The target is a helix-turn-helix transcriptional regulator from Pseudonocardia, or possibly one domain of it: MGRPDGVAHDGCPIARTSALLRDSWTVLVVRDLGDGLHRFDDLVAHLGISRTVLAGRLAELVAVGAVERVDYREPGSRRRQEYHLTAAGEELGPVLAAMGTWGRRHLPRALPRTGRARRLPSAPRTG

The starting binder is a nanobody: QVQLQESGGGLVQPGGSLRLSCAASGTPFGPFRVGWYRQAPGKERELVASISGRESIKYAESVEGRFTISRDNVKNTLYLQMNSLKPEDTAMYYCRDGWTGSWGQGTQVTVSS

Co-folded model of the target and the binder:
Amino acid sequence: MGRPDGVAHDGCPIARTSALLRDSWTVLVVRDLGDGLHRFDDLVAHLGISRTVLAGRLAELVAVGAVERVDYREPGSRRRQEYHLTAAGEELGPVLAAMGTWGRRHLPRALPRTGRARRLPSAPRTG
Amino acid sequence: QVQLQESGGGLVQPGGSLRLSCAASGTPFGPFRVGWYRQAPGKERELVASISGRESIKYAESVEGRFTISRDNVKNTLYLQMNSLKPEDTAMYYCRDGWTGSWGQGTQVTVSS
Repeated sequence: MGRPDGVAHDGCPIARTSALLRDSWTVLVVRDLGDGLHRFDDLVAHLGISRTVLAGRLAELVAVGAVERVDYREPGSRRRQEYHLTAAGEELGPVLAAMGTWGRRHLPRALPRTGRARRLPSAPRTG
Repeated sequence: QVQLQESGGGLVQPGGSLRLSCAASGTPFGPFRVGWYRQAPGKERELVASISGRESIKYAESVEGRFTISRDNVKNTLYLQMNSLKPEDTAMYYCRDGWTGSWGQGTQVTVSS
């Protein structure tokens, strides 16, 4: 029996972290939370992410303790919710910084649309 | 390689003012919060103020209204304007970049009559 997709490898911390961060939306959500975007609608607008996907990514981050949901109630007003990195979530900053450093050096930026064709992997498939 | 250099500390009388600076060299400040922390003798290091790249600001309750954090992204410098200083503000003040996890060496602030 193969393992279900998304199951973390309990014995390897890199595998557990990779399971959390394997989705690029999760990485970008953490970045934007660290940059000071705390309201659901602001994250939707800035990222262009669907509401359903964002809700799922935030719930996962809350479940592992990287993000906390903070509820406010103003007099005569509806409830207001913000999402904030916890101390543990703030420690993802250096992780993302390292990813960015490596990507800047080894993964070139996409060029403006001036004739760049779709790129295929250069290595042949083995299967 | 990032390096953070604090300056602006010193000895000041109660009610006085100081302006701390933290210059980043090598790598500019990232999108995460940059902030000032302080550690008084016998106490844990605590957050004083932090500011994100989008200028979302947090202050410790003990300094709100008296301290003002700002950043200059052209100079890659973080500032802390400290007014109405009290003896309780005496501490070593450290700059931290949340993106890289780097700390400065610290600058001493002493408030004494």

The target's site spans helical residues around Arg31 and Asp35, a loop from Gly36 to His38, a strand carrying Leu85, and a helical stretch from Gly89 to Ala97. Numbering is sequential along each chain, with no antibody scheme. Every structure and binding outcome here is computed, not measured. The starting nanobody is the current lead until a candidate beats it.

## Proline at 52

What happens with Ser52→Pro, in CDR2, where serine rests on target Asp35 and hydrogen-bonds to its backbone? Predicted binding is reduced. No reliable pose emerges, perhaps because proline constrains the loop's backbone.

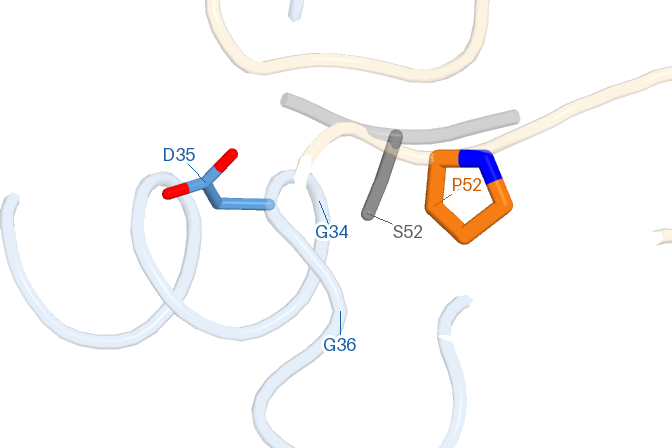
Ser52→Pro near target Gly34, Asp35 and Gly36, with the old side chain gray, the new one orange and target residues blue. Throughout, dashed lines are the polar contacts of just the one model drawn; some don't hold up in repeat predictions, and the text doesn't count them.

## Arginine at 32

CDR1's Phe32 nestles against target Val30, Arg31, Gly34, Leu85, Glu90 and Gly93. How does Phe32→Arg fare? Predicted binding drops sharply, and the model cannot place the binder confidently. A charged group probably suits this largely nonpolar pocket poorly.

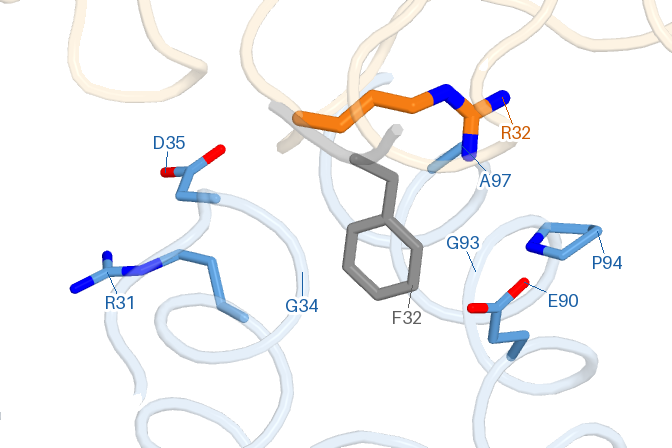
Phe32→Arg among target Arg31, Gly34, Glu90 and Gly93.

## Methionine at 33

What about Arg33→Met, at a CDR1 residue that only grazes target Gly34, His38 and Glu90? Predicted binding is greatly reduced, with no dependable pose. Such light contacts hardly explain it, though a positive charge near target Glu90 may matter.

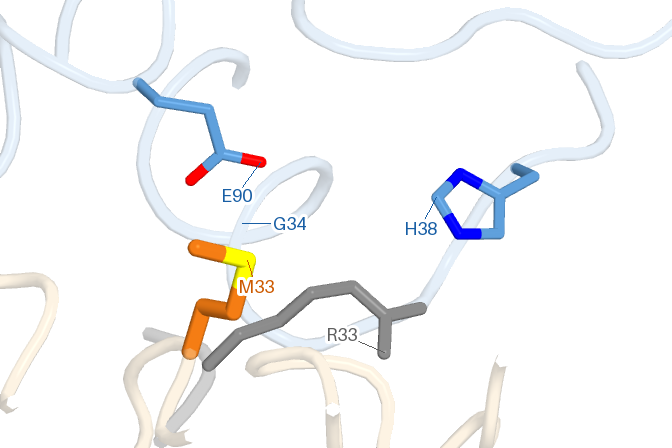
Arg33→Met, overlaid on the lead's pose, near target Gly34, His38 and Glu90.

## Histidine at 32, threonine at 99

Phe32 fills its pocket, while CDR3's Trp99 lies against target Gly93, Leu96 and Ala97. What follows from Phe32→His with Trp99→Thr? Predicted binding falls steeply, leaving the pose uncertain. Both replacements give up nonpolar surface, and either could be responsible.

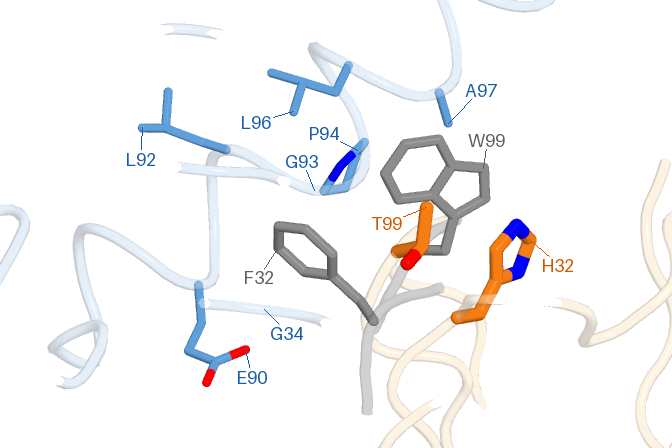
Phe32→His and Trp99→Thr, overlaid on the lead's pose, near target Gly34, Gly93, Leu96 and Ala97.

## Glutamate at 100

Does Thr100→Glu matter, when this CDR3 threonine merely brushes target Pro94? Predicted binding is reduced by a wide margin, and no convincing complex forms. The old contact explains little, but negative charge may be unwelcome beside a helix carrying target Glu90.

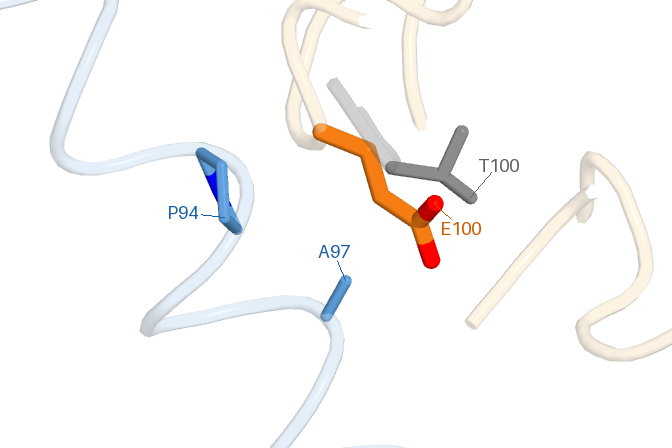
Thr100→Glu near target Pro94 and Ala97.

## Valine at 53, aspartate at 98

CDR2's Gly53 hydrogen-bonds through its backbone to target Asp35, and CDR3's Gly98 skims target Glu90, Gly93 and Pro94. What do Gly53→Val and Gly98→Asp do together? They reduce predicted binding heavily, and the pose is unresolved. Branched valine might strain its loop, or aspartate might repel target Glu90.

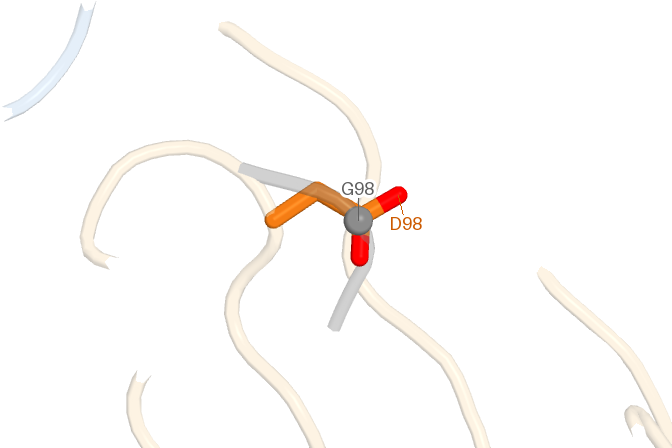
Gly98→Asp, with no target residue close enough to be drawn.

## Aspartate at 101

How does Gly101→Asp compare, at a CDR3 position in faint contact with target Pro94? Predicted binding is reduced, without a trustworthy pose. Added charge or lost flexibility could be the cause, but the contacts don't say.

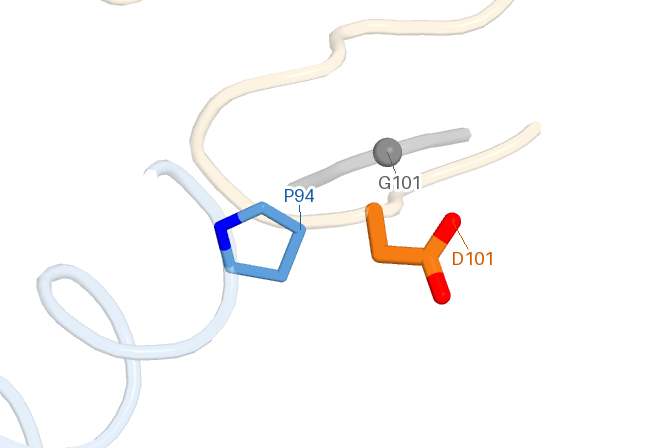
Gly101→Asp beside target Pro94.

## Histidine at 53, tyrosine at 54

Next to Gly53 and its bond to target Asp35, the binder's Arg54 touches target Asp35, Leu37 and His46, salt-bridging the first and hydrogen-bonding the last. What comes of Gly53→His with Arg54→Tyr? Predicted binding declines, and the binder's placement is unclear. Tyrosine cannot form that salt bridge, a plausible cost, though histidine's share is unknown.

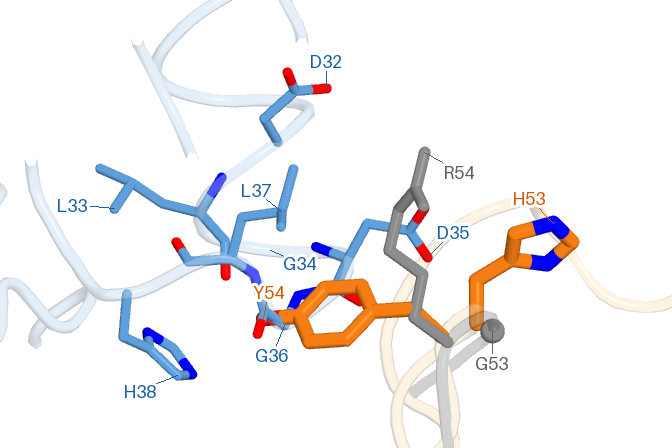
Gly53→His and Arg54→Tyr, overlaid on the lead's pose, along target Gly34 to His38.

## Methionine at 32

What does Phe32→Met do in the pocket lined by target Val30, Gly34 and Leu85? Predicted binding is much reduced, with no firm pose. Nonpolar character alone seems insufficient, and the pocket may need a broad, flat ring.

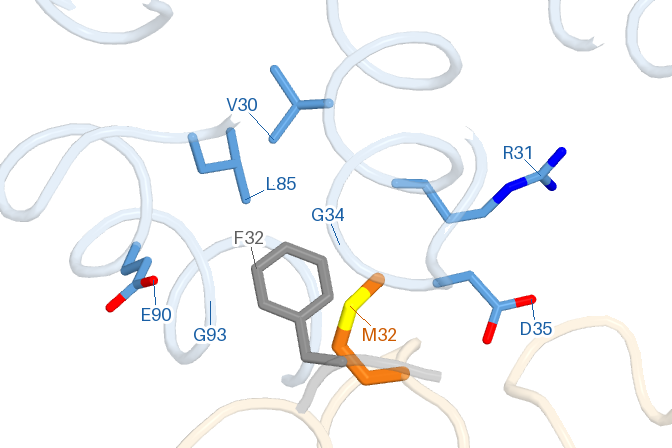
Phe32→Met among target Val30, Arg31, Gly34, Leu85 and Gly93.

## Tyrosines at 31 and 52

CDR1's Pro31 leans on target Arg31 and Asp35, and the binder's Ser52 also meets that aspartate. How do Pro31→Tyr and Ser52→Tyr fare? The pair suffers a large reduction in predicted binding and yields no credible pose. Either ring might crowd the surface around target Asp35.

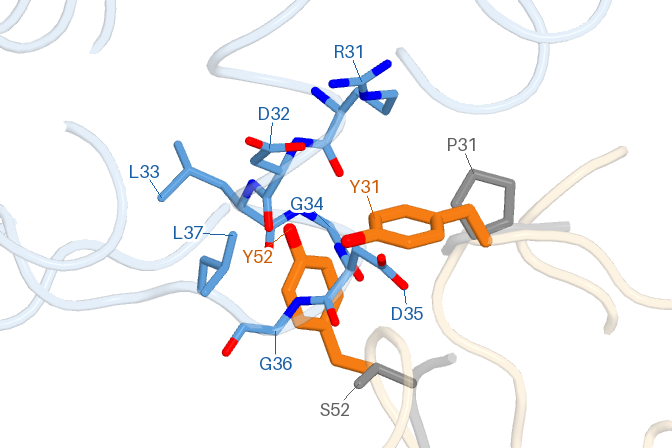
Pro31→Tyr and Ser52→Tyr, overlaid on the lead's pose, near target Arg31, Gly34 and Asp35.

## Tryptophan at 32, arginine at 53

What about Phe32→Trp in the pocket, together with Gly53→Arg at the backbone contact with target Asp35? Predicted binding is improved, and this candidate becomes the current lead.

Trp32 keeps phenylalanine's contacts, reaches target Leu92 and hydrogen-bonds to the backbone of target Arg31. Arg53 forms a salt bridge with target Asp35. Elsewhere, the binder's Ser56 gains a hydrogen bond to target His38, while its Pro31 and Ser52 stop pressing on target Asp35. A fuller pocket and an added charge pair could both help, but neither replacement is tested alone.

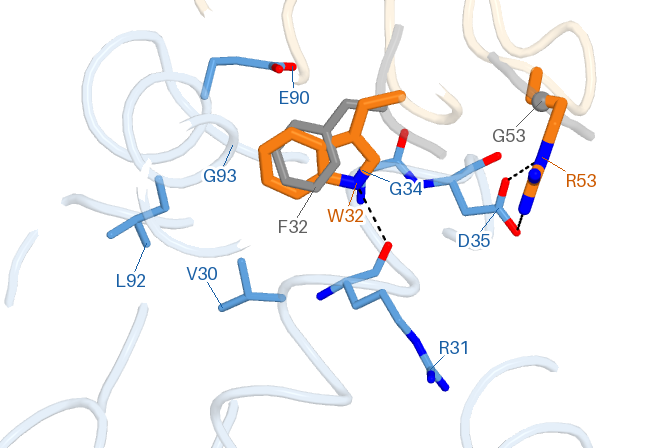
Phe32→Trp and Gly53→Arg near target Arg31, Asp35, Leu92 and Gly93.

## Asparagine at 54, arginine at 56

In the current lead, Arg54 salt-bridges target Asp35 and touches target Leu37, while Ser56 bonds to target His38. What happens with Arg54→Asn and Ser56→Arg? Predicted binding is reduced. Asn54 only grazes target Gly36, and Arg56 pairs with target Glu82. The new salt bridge apparently does not repay the lost contacts.

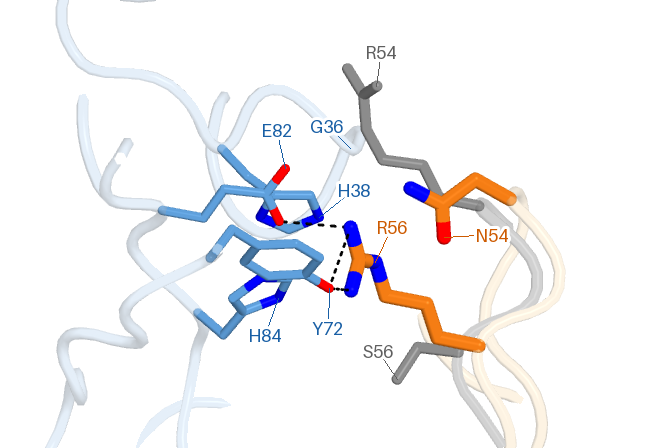
Arg54→Asn and Ser56→Arg, with the previous binder overlaid on the new pose, near target Gly36, His38 and Glu82.

## Tyrosine at 54

How does Arg54→Tyr do alone, replacing the arginine that meets target Asp35 and Leu37? Predicted binding plunges, and no pose is well supported. Even with Arg53 next door, position 54 seems to need its own long, positive side chain.

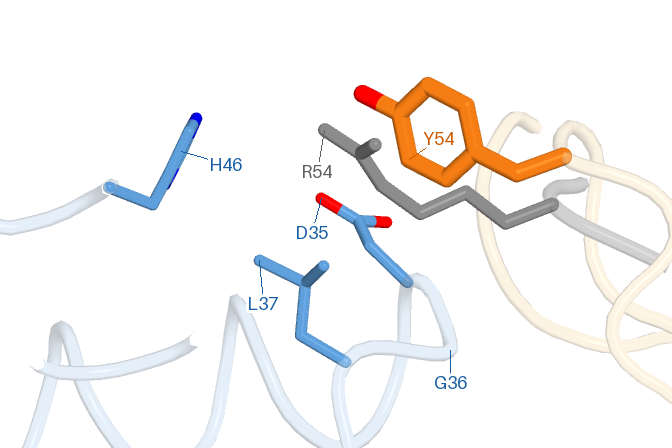
Arg54→Tyr near target Asp35, Gly36, Leu37 and His46.

## Isoleucine at 52

Ser52 still hydrogen-bonds to the backbone of target Asp35. What does Ser52→Ile bring? Predicted binding is greatly improved, making this the current lead, with Trp32 and Arg53 retained.

Ile52 sits against target Asp35. The binder's Glu55 now contacts target Gly36 and takes over from Ser56 in hydrogen-bonding to target His38. Compact nonpolar bulk probably seats CDR2 better than serine's hydroxyl does, without proline's backbone constraint.

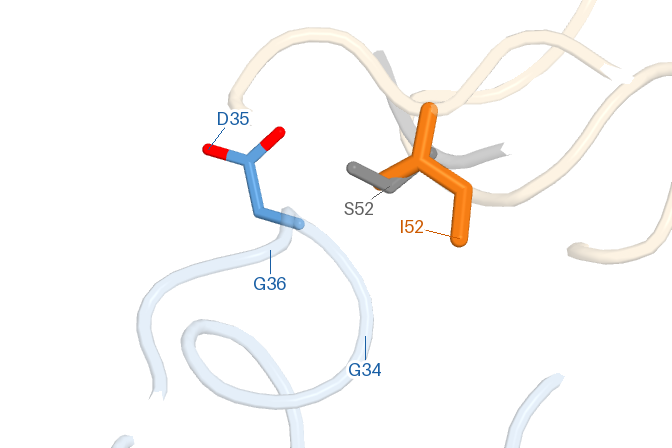
Ser52→Ile beside target Gly34, Asp35 and Gly36.

## Lysine at 52, aspartate at 55

Ile52 rests on target Asp35, and Glu55 touches target Gly36 and His38, hydrogen-bonding to the latter. What results from Ile52→Lys with Glu55→Asp? Predicted binding is far lower, and the pose becomes doubtful. Lysine may fit poorly, or the shorter aspartate may miss target His38.

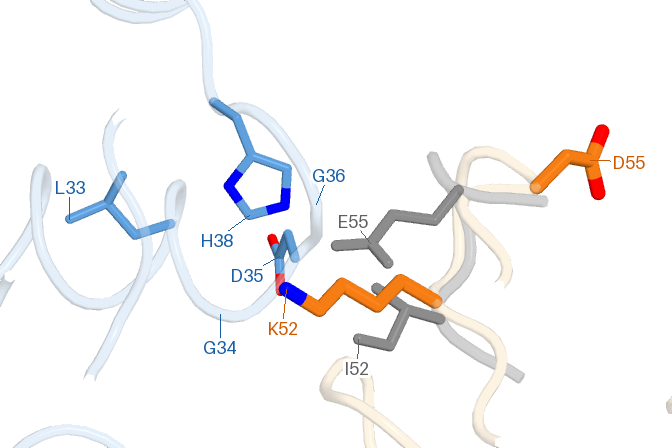
Ile52→Lys and Glu55→Asp near target Asp35, Gly36 and His38.

## Alanine at 98

Does Gly98→Ala change anything, given glycine's slight contact with target Glu90, Gly93 and Pro94? It improves predicted binding, and Ala98 joins the current lead. Alanine makes the same light contacts, but the binder's Trp32 now also reaches target Leu96. The benefit may be indirect, with the methyl group steadying CDR3.

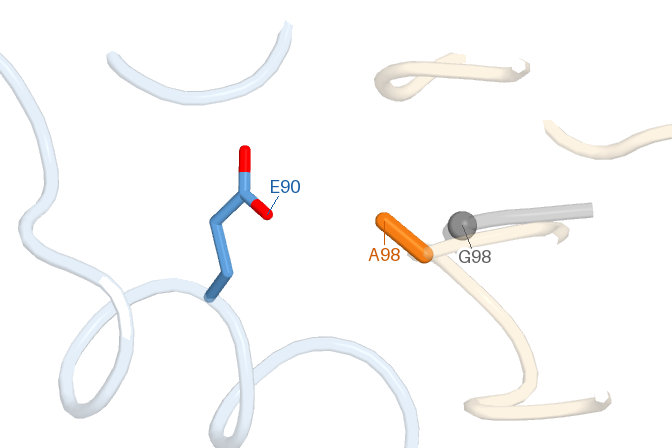
Gly98→Ala near target Glu90.

## Glutamate at 96, arginine at 101

CDR3's Arg96 salt-bridges target Glu90, while Gly101 brushes target Pro94. What about Arg96→Glu with Gly101→Arg? Predicted binding is strongly reduced.

Glu96 has no lasting target contact, and Arg101 lies against target Pro94. The binder's Arg54 gains a hydrogen bond to target His46 and its Trp99 meets target Arg31, but Trp32 loses target Leu92 and Leu96, and Glu55 no longer packs against target His38. Reversing the charge facing target Glu90 is a likely cause, though the pairing leaves that unproven.

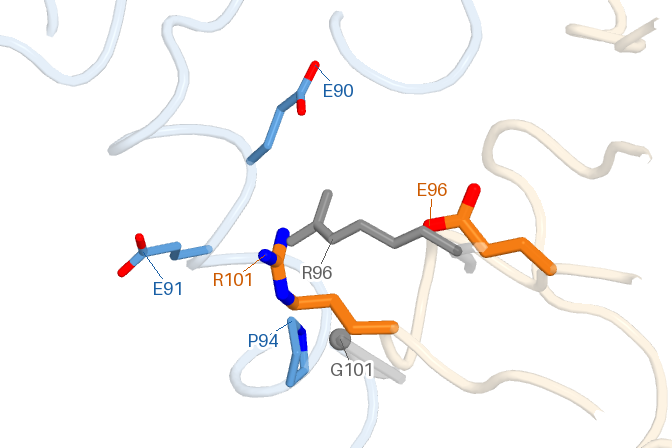
Arg96→Glu and Gly101→Arg near target Glu90, Glu91 and Pro94.

## Lysine at 52

What does Ile52→Lys do by itself, where isoleucine rests on target Asp35? A large reduction in predicted binding follows. Lys52 hydrogen-bonds to target His38 instead of pairing with the aspartate. The binder's Arg54 loses its backbone bond to target Asp35 and its contact with target Gly36, and Trp32 loses target Leu96. Snug packing seems to matter more here than complementary charge.

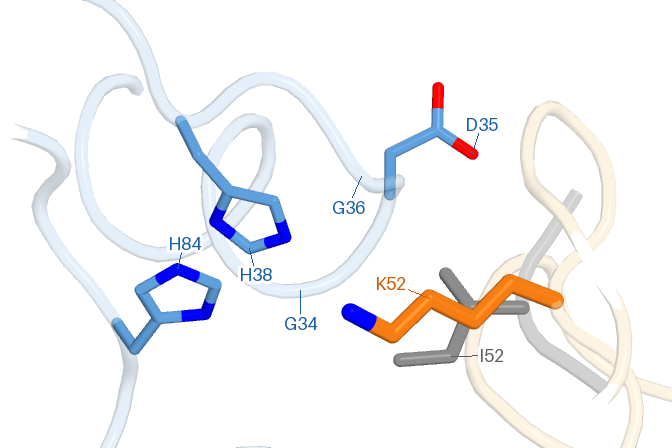
Ile52→Lys near target Asp35, Gly36 and His38.

## What the target wants

The best design carries Phe32→Trp, Ser52→Ile, Gly53→Arg and Gly98→Ala. Its modelled interface is confident, and its predicted binding is greatly improved over the start.

Its sequence is: QVQLQESGGGLVQPGGSLRLSCAASGTPFGPWRVGWYRQAPGKERELVASIIRRESIKYAESVEGRFTISRDNVKNTLYLQMNSLKPEDTAMYYCRDAWTGSWGQGTQVTVSS

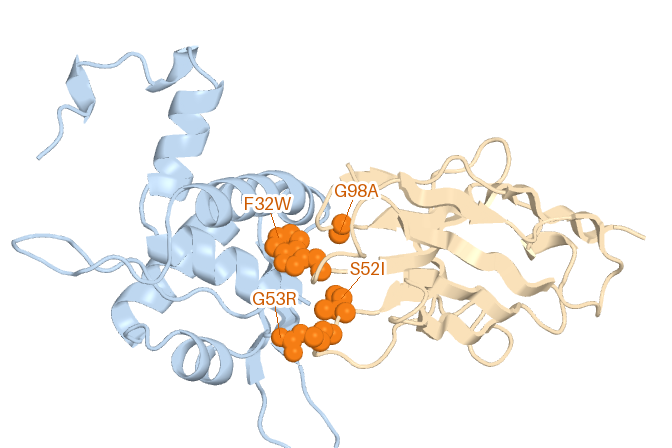
The final complex, with the target pale blue, the binder pale orange and side chains that differ from the start as orange spheres.

The predictions favor a large aromatic at binder position 32, filling the pocket between target Val30, Gly34, Leu85, Leu92 and Leu96. The binder's Trp99 covers neighboring target Leu96 and Ala97, although its contribution is not isolated.

They also favor positive charge facing two target acids: binder Arg53 and Arg54 at Asp35, and binder Arg33 and Arg96 at Glu90. Binder position 52 does best with compact, nonpolar isoleucine, Glu55 supplies a hydrogen bond to target His38, and position 98 benefits from a small alanine.

The predictions argue against arginine or methionine at binder position 32, proline or lysine at 52, giving up Arg33 or Arg54, and adding acidic residues to CDR3, most clearly at 100 and 101.